Nanobody design against FliT

The target is the bacterial flagellar protein FliT: MIGLLASLLDTYATIDTITETLIDALEQNRFELVDDLVDQRADLIELAGVSLKSLGDVSPEPLPNEVSDALTHLISRDQRLRALIVSAVQANDNQLAQVRGSRARLGSYQVHNPDVPELVDRRG

The starting nanobody, numbered sequentially along its chain: QVQLQESGGGLVQSGGSLRLSCAASRNLSLALFMGWYRQAPGNQRELVASITSGGSTQYVDSVKGRFTISRDIAENTVYLQMNSLNPEDTAVYYCKGLFKDTRTLKSYWGKGTQVTVSS

The predicted pose of the binder on its target:
Amino acid sequence: MIGLLASLLDTYATIDTITETLIDALEQNRFELVDDLVDQRADLIELAGVSLKSLGDVSPEPLPNEVSDALTHLISRDQRLRALIVSAVQANDNQLAQVRGSRARLGSYQVHNPDVPELVDRRG
Amino acid sequence: QVQLQESGGGLVQSGGSLRLSCAASRNLSLALFMGWYRQAPGNQRELVASITSGGSTQYVDSVKGRFTISRDIAENTVYLQMNSLNPEDTAVYYCKGLFKDTRTLKSYWGKGTQVTVSS
């Protein structure tokens, strides 16, 4: 409705807050909540994808700049988060079990922006 | 610690309606996210509706237009109004909340409430 765009941007902001919390935790070698937050983040990314599709159905024009900018930001932060998880796996095997679930989860979900070149990991 | 308690589940005829409630033991203004998940037998638990601290709502396609998530901050309660129910909506429904805790976020799950839709 009137809030479709605002709702989507607010959801992206929520995803970004979770992402920042994850990045901060990983940079501080705090792994106890990483699996849980990665799962939560993935769920919201999937729901945001549904909402993004709905926005396209109501407005057939190219994505508003605010949405494209938010997605570009989220993609960049996703790349940072993935790098930190890979580093954590390599550097600390005892904390690996807590981070391992998160790494597998990240590989299953991608931030999608149809108007920005997709920066998709190669599978395999 | 946050405790979440769901209520309002039950047996309903196809085409019917149910309203689920999720009472939180902590101020919902501290919840970055509240969501309803469901899990049918043999399936993974899936998020079906969410509401952010800003009041923004999101839904999966299969429930969009039929389900409405809402909250009452004063009552610390999140609701899921489910209309036009069909047998494919049969599942255990769980409330989940993501709350600020010191310098991090913690999530909490309710115990679940069964919704059964008869044809």

All structures and binding changes described here come from computer prediction, not from laboratory measurement.

The first step is Q58S+L98S. The binder's Q58, in CDR2, hydrogen-bonds to target S7, T11 and S51 and lies against T11 and L47, while L98, in CDR3, touches target I18 and Q40. The pair is predicted to impair binding. S58 keeps only the contact with target L47, and S98 takes over a hydrogen bond to Q40 from binder K96. Serine is probably too short to replace glutamine at 58. The starting sequence remains the working design.

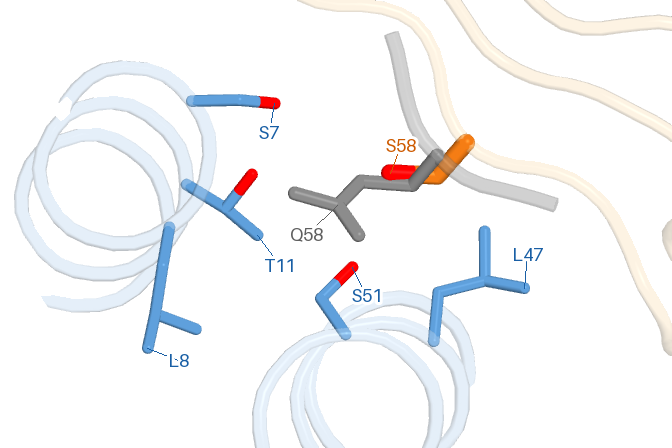
Q58S beside target S7, L8, T11, L47 and S51, with the old side chain gray, the new one orange and target residues blue. Only one of the repeated predictions is pictured each time, with dashes for its possible hydrogen bonds; the text follows the consensus of the predictions, so the two can differ.

Y59F+L98F changes a CDR2 tyrosine that only grazes target L47 and V50, along with the leucine against I18 and Q40. Predicted binding is greatly impaired, and the model cannot place the binder reliably. A rigid ring at 98 may crowd the site, though the lost tyrosine hydroxyl could also matter.

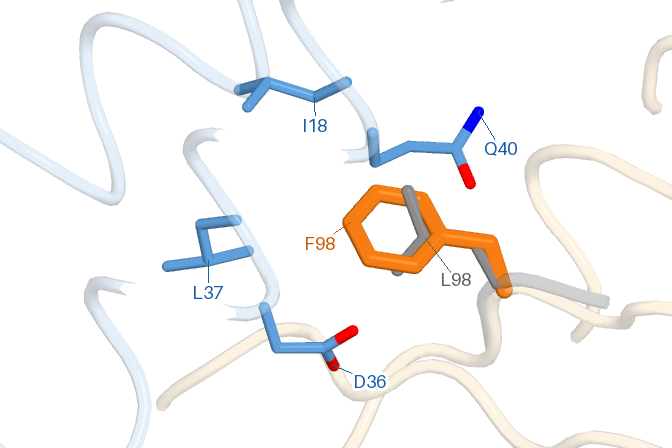
L98F with target I18, D36, L37 and Q40.

Y59L+K96L+L105K replaces the same tyrosine and two CDR3 residues: K96, which hydrogen-bonds to target Q40, and L105, which rests on I18, T21 and L37. This is predicted to impair binding severely, leaving no dependable complex. Plausibly, a lysine is ill suited to the largely nonpolar patch under 105, and leucine cannot supply the polar contact at 96.

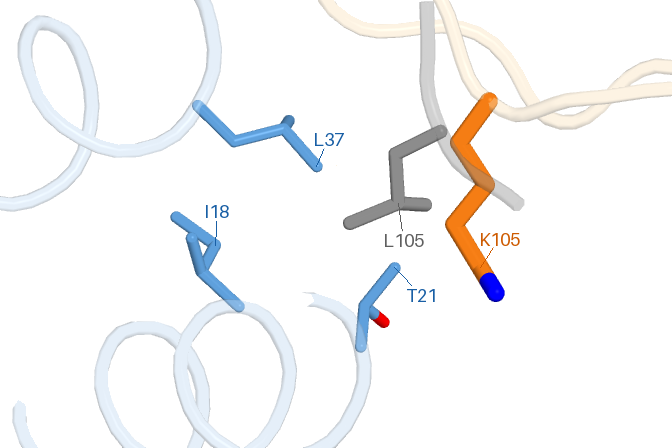
L105K laid onto the earlier design's pose, near target I18, T21 and L37.

Next comes L32F+T52I+S107K. L32, in CDR1, sits against target T14 and T17, while T52 in CDR2 and S107 in CDR3 hydrogen-bond to target D10 and D36, respectively. A large impairment of binding is predicted, and the binder's position becomes uncertain. Both hydroxyls are removed as bulk is added at each site, so the cause cannot be singled out.

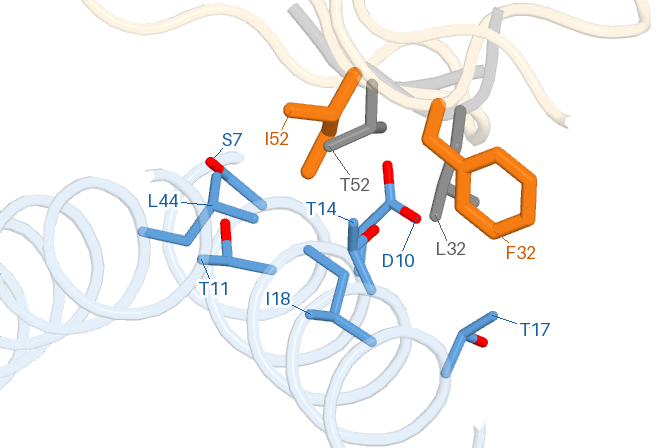
T52I and L32F among target S7, D10, T11, T14, T17, I18 and L44.

L32H+S107G revisits the leucine on target T14 and T17 and the serine bonded to D36. The model predicts impaired binding. Both new residues barely reach those partners. Binder Y37 gains a hydrogen bond to Q40 and L105 reaches T17, but R103 approaches the like-charged target R30. A polar histidine may fit the threonines' methyl groups less well than leucine does.

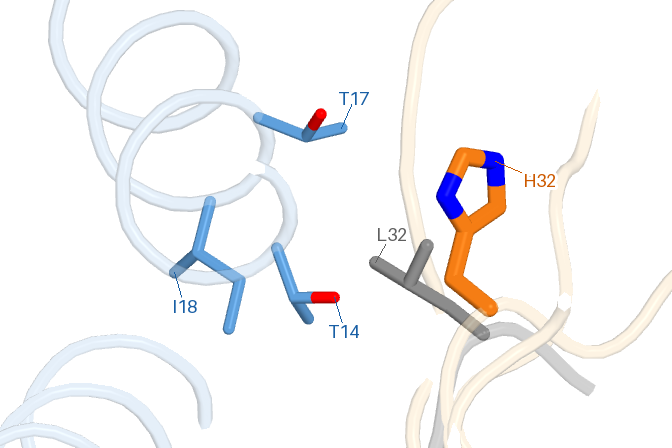
L32H with target T14, T17 and I18.

S50A+K96R+L105I alters a CDR2 serine at the margin of target L44 and L47, the lysine on Q40, and the leucine on I18, T21 and L37. Binding is predicted to be heavily impaired, with no trustworthy placement. All three mutations are conservative, which hints that exact shape matters at one or more of these positions.

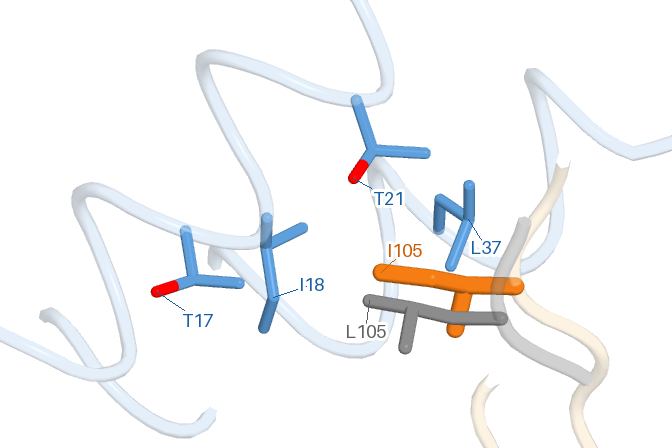
L105I with target T17, I18, T21 and L37.

In T57I+L98M+S107G, the old residues are a CDR2 threonine making a backbone hydrogen bond with target S7, the leucine on I18 and Q40, and the serine bonded to D36. Predicted binding is essentially unchanged. M98 keeps Q40 but leaves I18, and I57 and G107 only brush their partners. The lost contacts seem dispensable, which points toward L32H as the costlier half of L32H+S107G. The working design stays as it is.

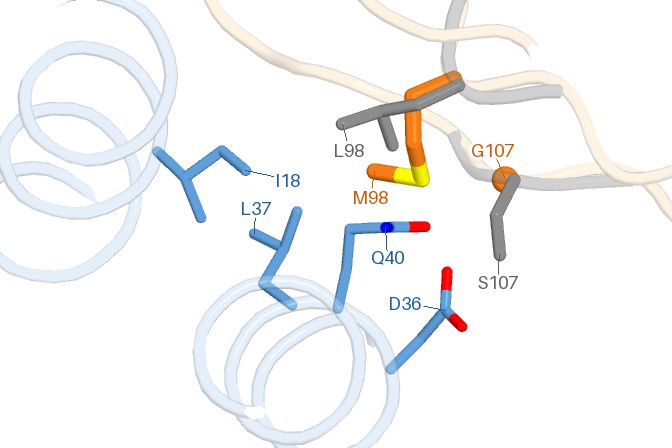
L98M and S107G near target I18, D36, L37 and Q40.

L32I+G54A+S107D changes the leucine on target T14 and T17, a CDR2 glycine just within reach of D10, and the serine bonded to D36. The combination is predicted to impair binding sharply, and no convincing complex forms. Repulsion between the new aspartate and target D36 is a likely contributor.

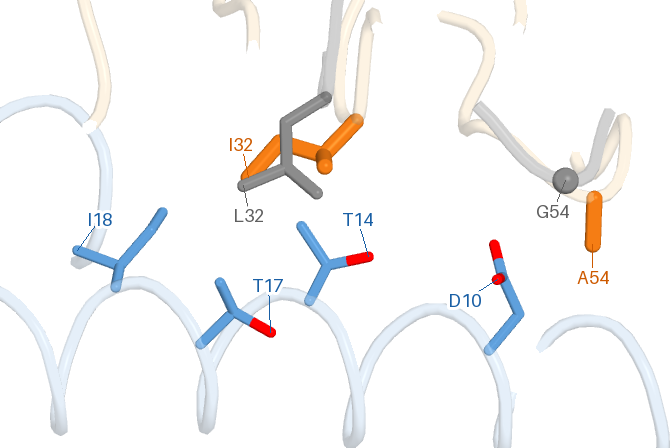
L32I and G54A with target D10, T14, T17 and I18.

L32I+F33M+G54L again changes the residues facing target T14, T17 and D10, together with CDR1's F33, which lies on Q40 and L44. This step is predicted to improve binding and becomes the working design. I32 touches T17, M33 touches L44, and L54 now rests against D10. The leucine may add contact surface that glycine could not, although the credit belongs to the set. Since L32I is accepted here, it is unlikely to explain the previous result alone.

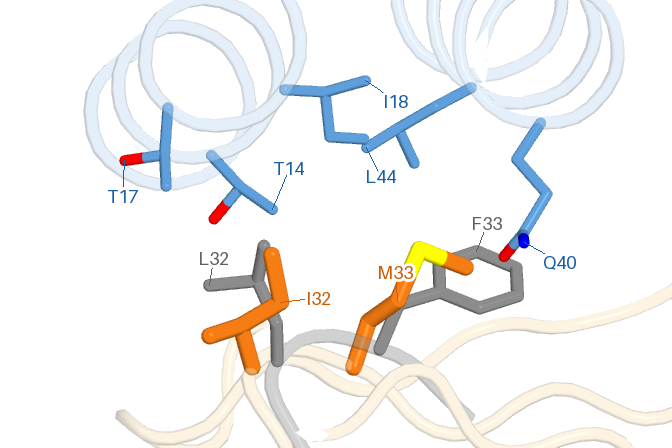
L32I and F33M with target T14, T17, I18, Q40 and L44.

S56G+K106R changes a CDR2 serine that touches target S7 and hydrogen-bonds to D10, and a CDR3 lysine with no consistent partner. Predicted binding improves, and both mutations join the working design. G56 bonds to D10 through its backbone, and R106 reaches target L33. Binder T52 loses its bond to D10, Y37 gains one to Q40, and R103 comes near target R30. Glycine may let the loop settle closer, while the longer arginine probably adds packing.

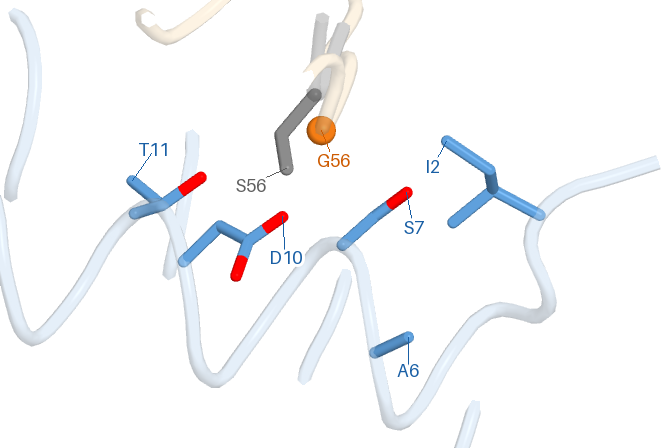
S56G with target I2, A6, S7, D10 and T11.

G56Y+T104E+L105R replaces the glycine bonded to target D10, a CDR3 threonine on L33, and the leucine now on I18 and T21. The prediction is greatly impaired binding with no settled arrangement. As with L105K, charge is placed against nonpolar surface, and tyrosine may also be too large for position 56.

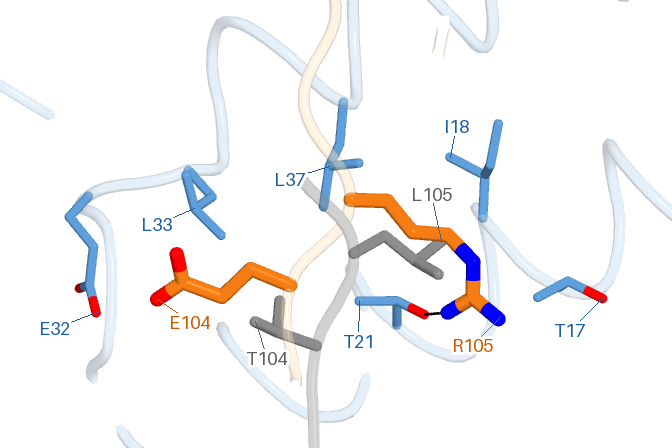
L105R and T104E near target T17, I18, T21, E32, L33 and L37.

T52S+G55E+Y59D falls within CDR2, where T52 rests on target D10, G55 skims I2 and D10, and Y59 skims L47 and V50. It is predicted to impair binding markedly. S52 makes only faint contact, neither acid finds a steady partner, and the binder's framework residues Y37 and L47 lose their packing on the target. Added negative charge probably suits this acidic face poorly.

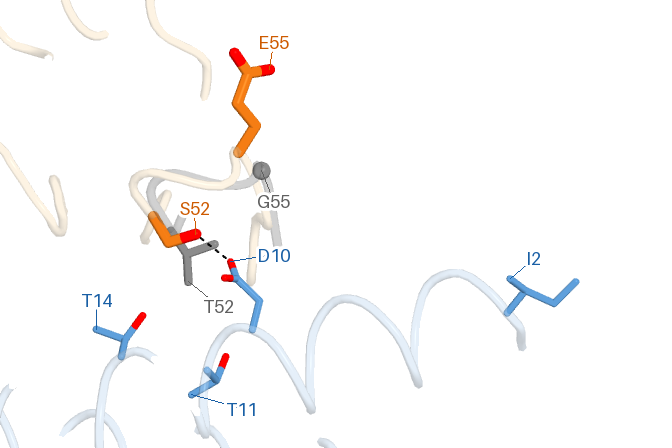
T52S and G55E with target I2, D10, T11 and T14.

M33W+L98S changes a methionine that by now touches target T14, Q40 and L44, and a leucine on I18. Binding is predicted to improve, so the working design takes both. W33 keeps the methionine's partners and hydrogen-bonds to Q40, as does S98, while binder Y37 and K96 give up their bonds to it. Binder I32 picks up I18. Tryptophan offers both a broad ring and a hydrogen-bond donor, and a small residue at 98 may make room for it. L98S also appeared in the first step, so either Q58S caused that loss or serine at 98 depends on its neighbors.

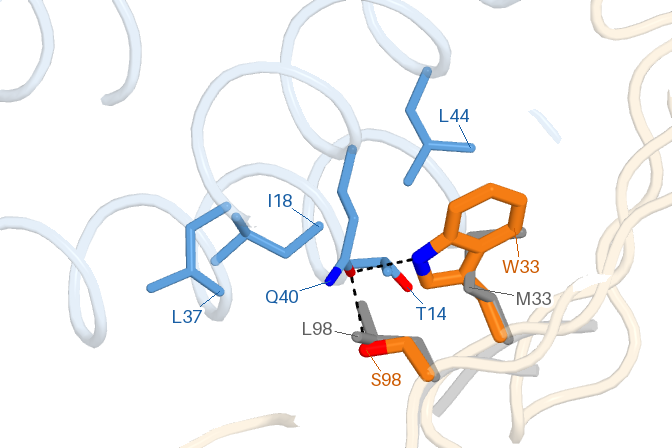
M33W and L98S with target T14, I18, L37, Q40 and L44.

G56Q+Y59F+S107E changes the glycine bonded to target D10, the tyrosine at the edge of L47 and V50, and the serine bonded to D36. A severe impairment of binding is predicted, without a reliable fit. The step again puts a side chain at 56 and an acid beside target D36, and either could be responsible.

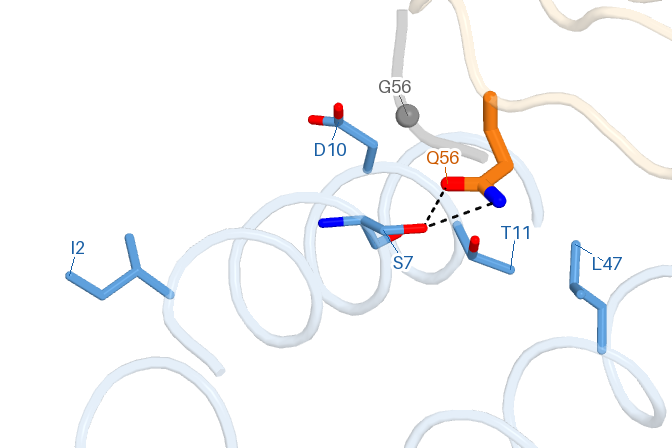
G56Q with target I2, S7, D10, T11 and L47.

S50E+G56R+R103S replaces the serine near target L44 and L47, the glycine on D10, and the CDR3 arginine close to R30. This is predicted to impair binding greatly, and the binder has no well-defined position. Any relief of repulsion with R30 is apparently outweighed, perhaps by charge beside the target's leucines or by crowding at 56.

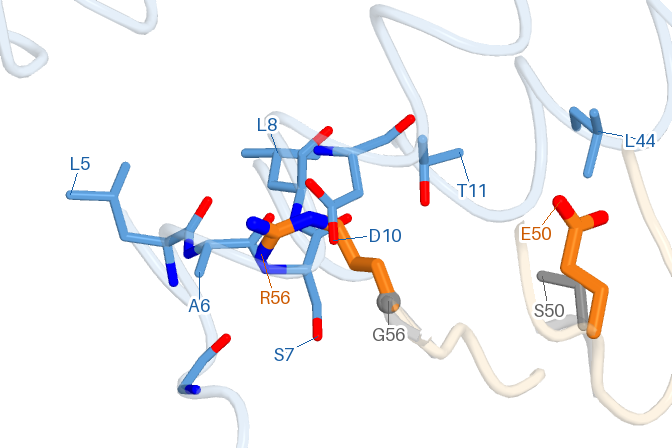
G56R and S50E laid onto the earlier design's pose, near target G3, L5, A6, S7, L8, D10, T11 and L44.

The best design overall carries L32I+F33W+G54L+S56G+L98S+K106R. It has a confidently modelled interface and is predicted to bind far better than the start. Its sequence is: QVQLQESGGGLVQSGGSLRLSCAASRNLSLAIWMGWYRQAPGNQRELVASITSLGGTQYVDSVKGRFTISRDIAENTVYLQMNSLNPEDTAVYYCKGSFKDTRTLRSYWGKGTQVTVSS

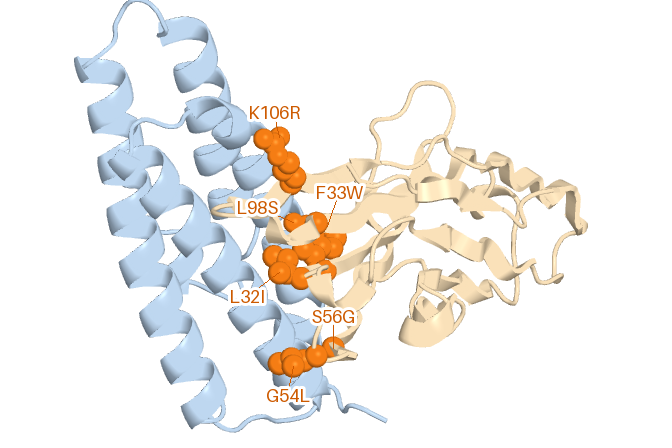
The final complex, with the target pale blue, the binder pale orange and side chains that differ from the start as orange spheres.

On this helical face of FliT, the predictions favor nonpolar packing combined with well-placed hydrogen bonds. In CDR1, they favor an aliphatic residue at 32 against target T14 and I18, and tryptophan at 33 across T14, Q40 and L44, paired with serine at 98 bonding to Q40. In CDR2, T52, L54 and G56 gather around target D10, while Q58 has the reach to bond with S7, T11 and S51. In CDR3, L105 covers target I18, T21 and L37, T104 and R106 rest on L33, and K96 forms a salt bridge with D36, which S107 also bonds to. The framework contributes through Y37 and L47 on target D43, and K64 on target S54.

The predictions argue against added acids near target D10 or D36, large side chains at 56, shortening Q58, and replacing S50, Y59, K96 or L105. Because every step combines mutations, these cautions apply to the combinations tried and are not established for any single residue.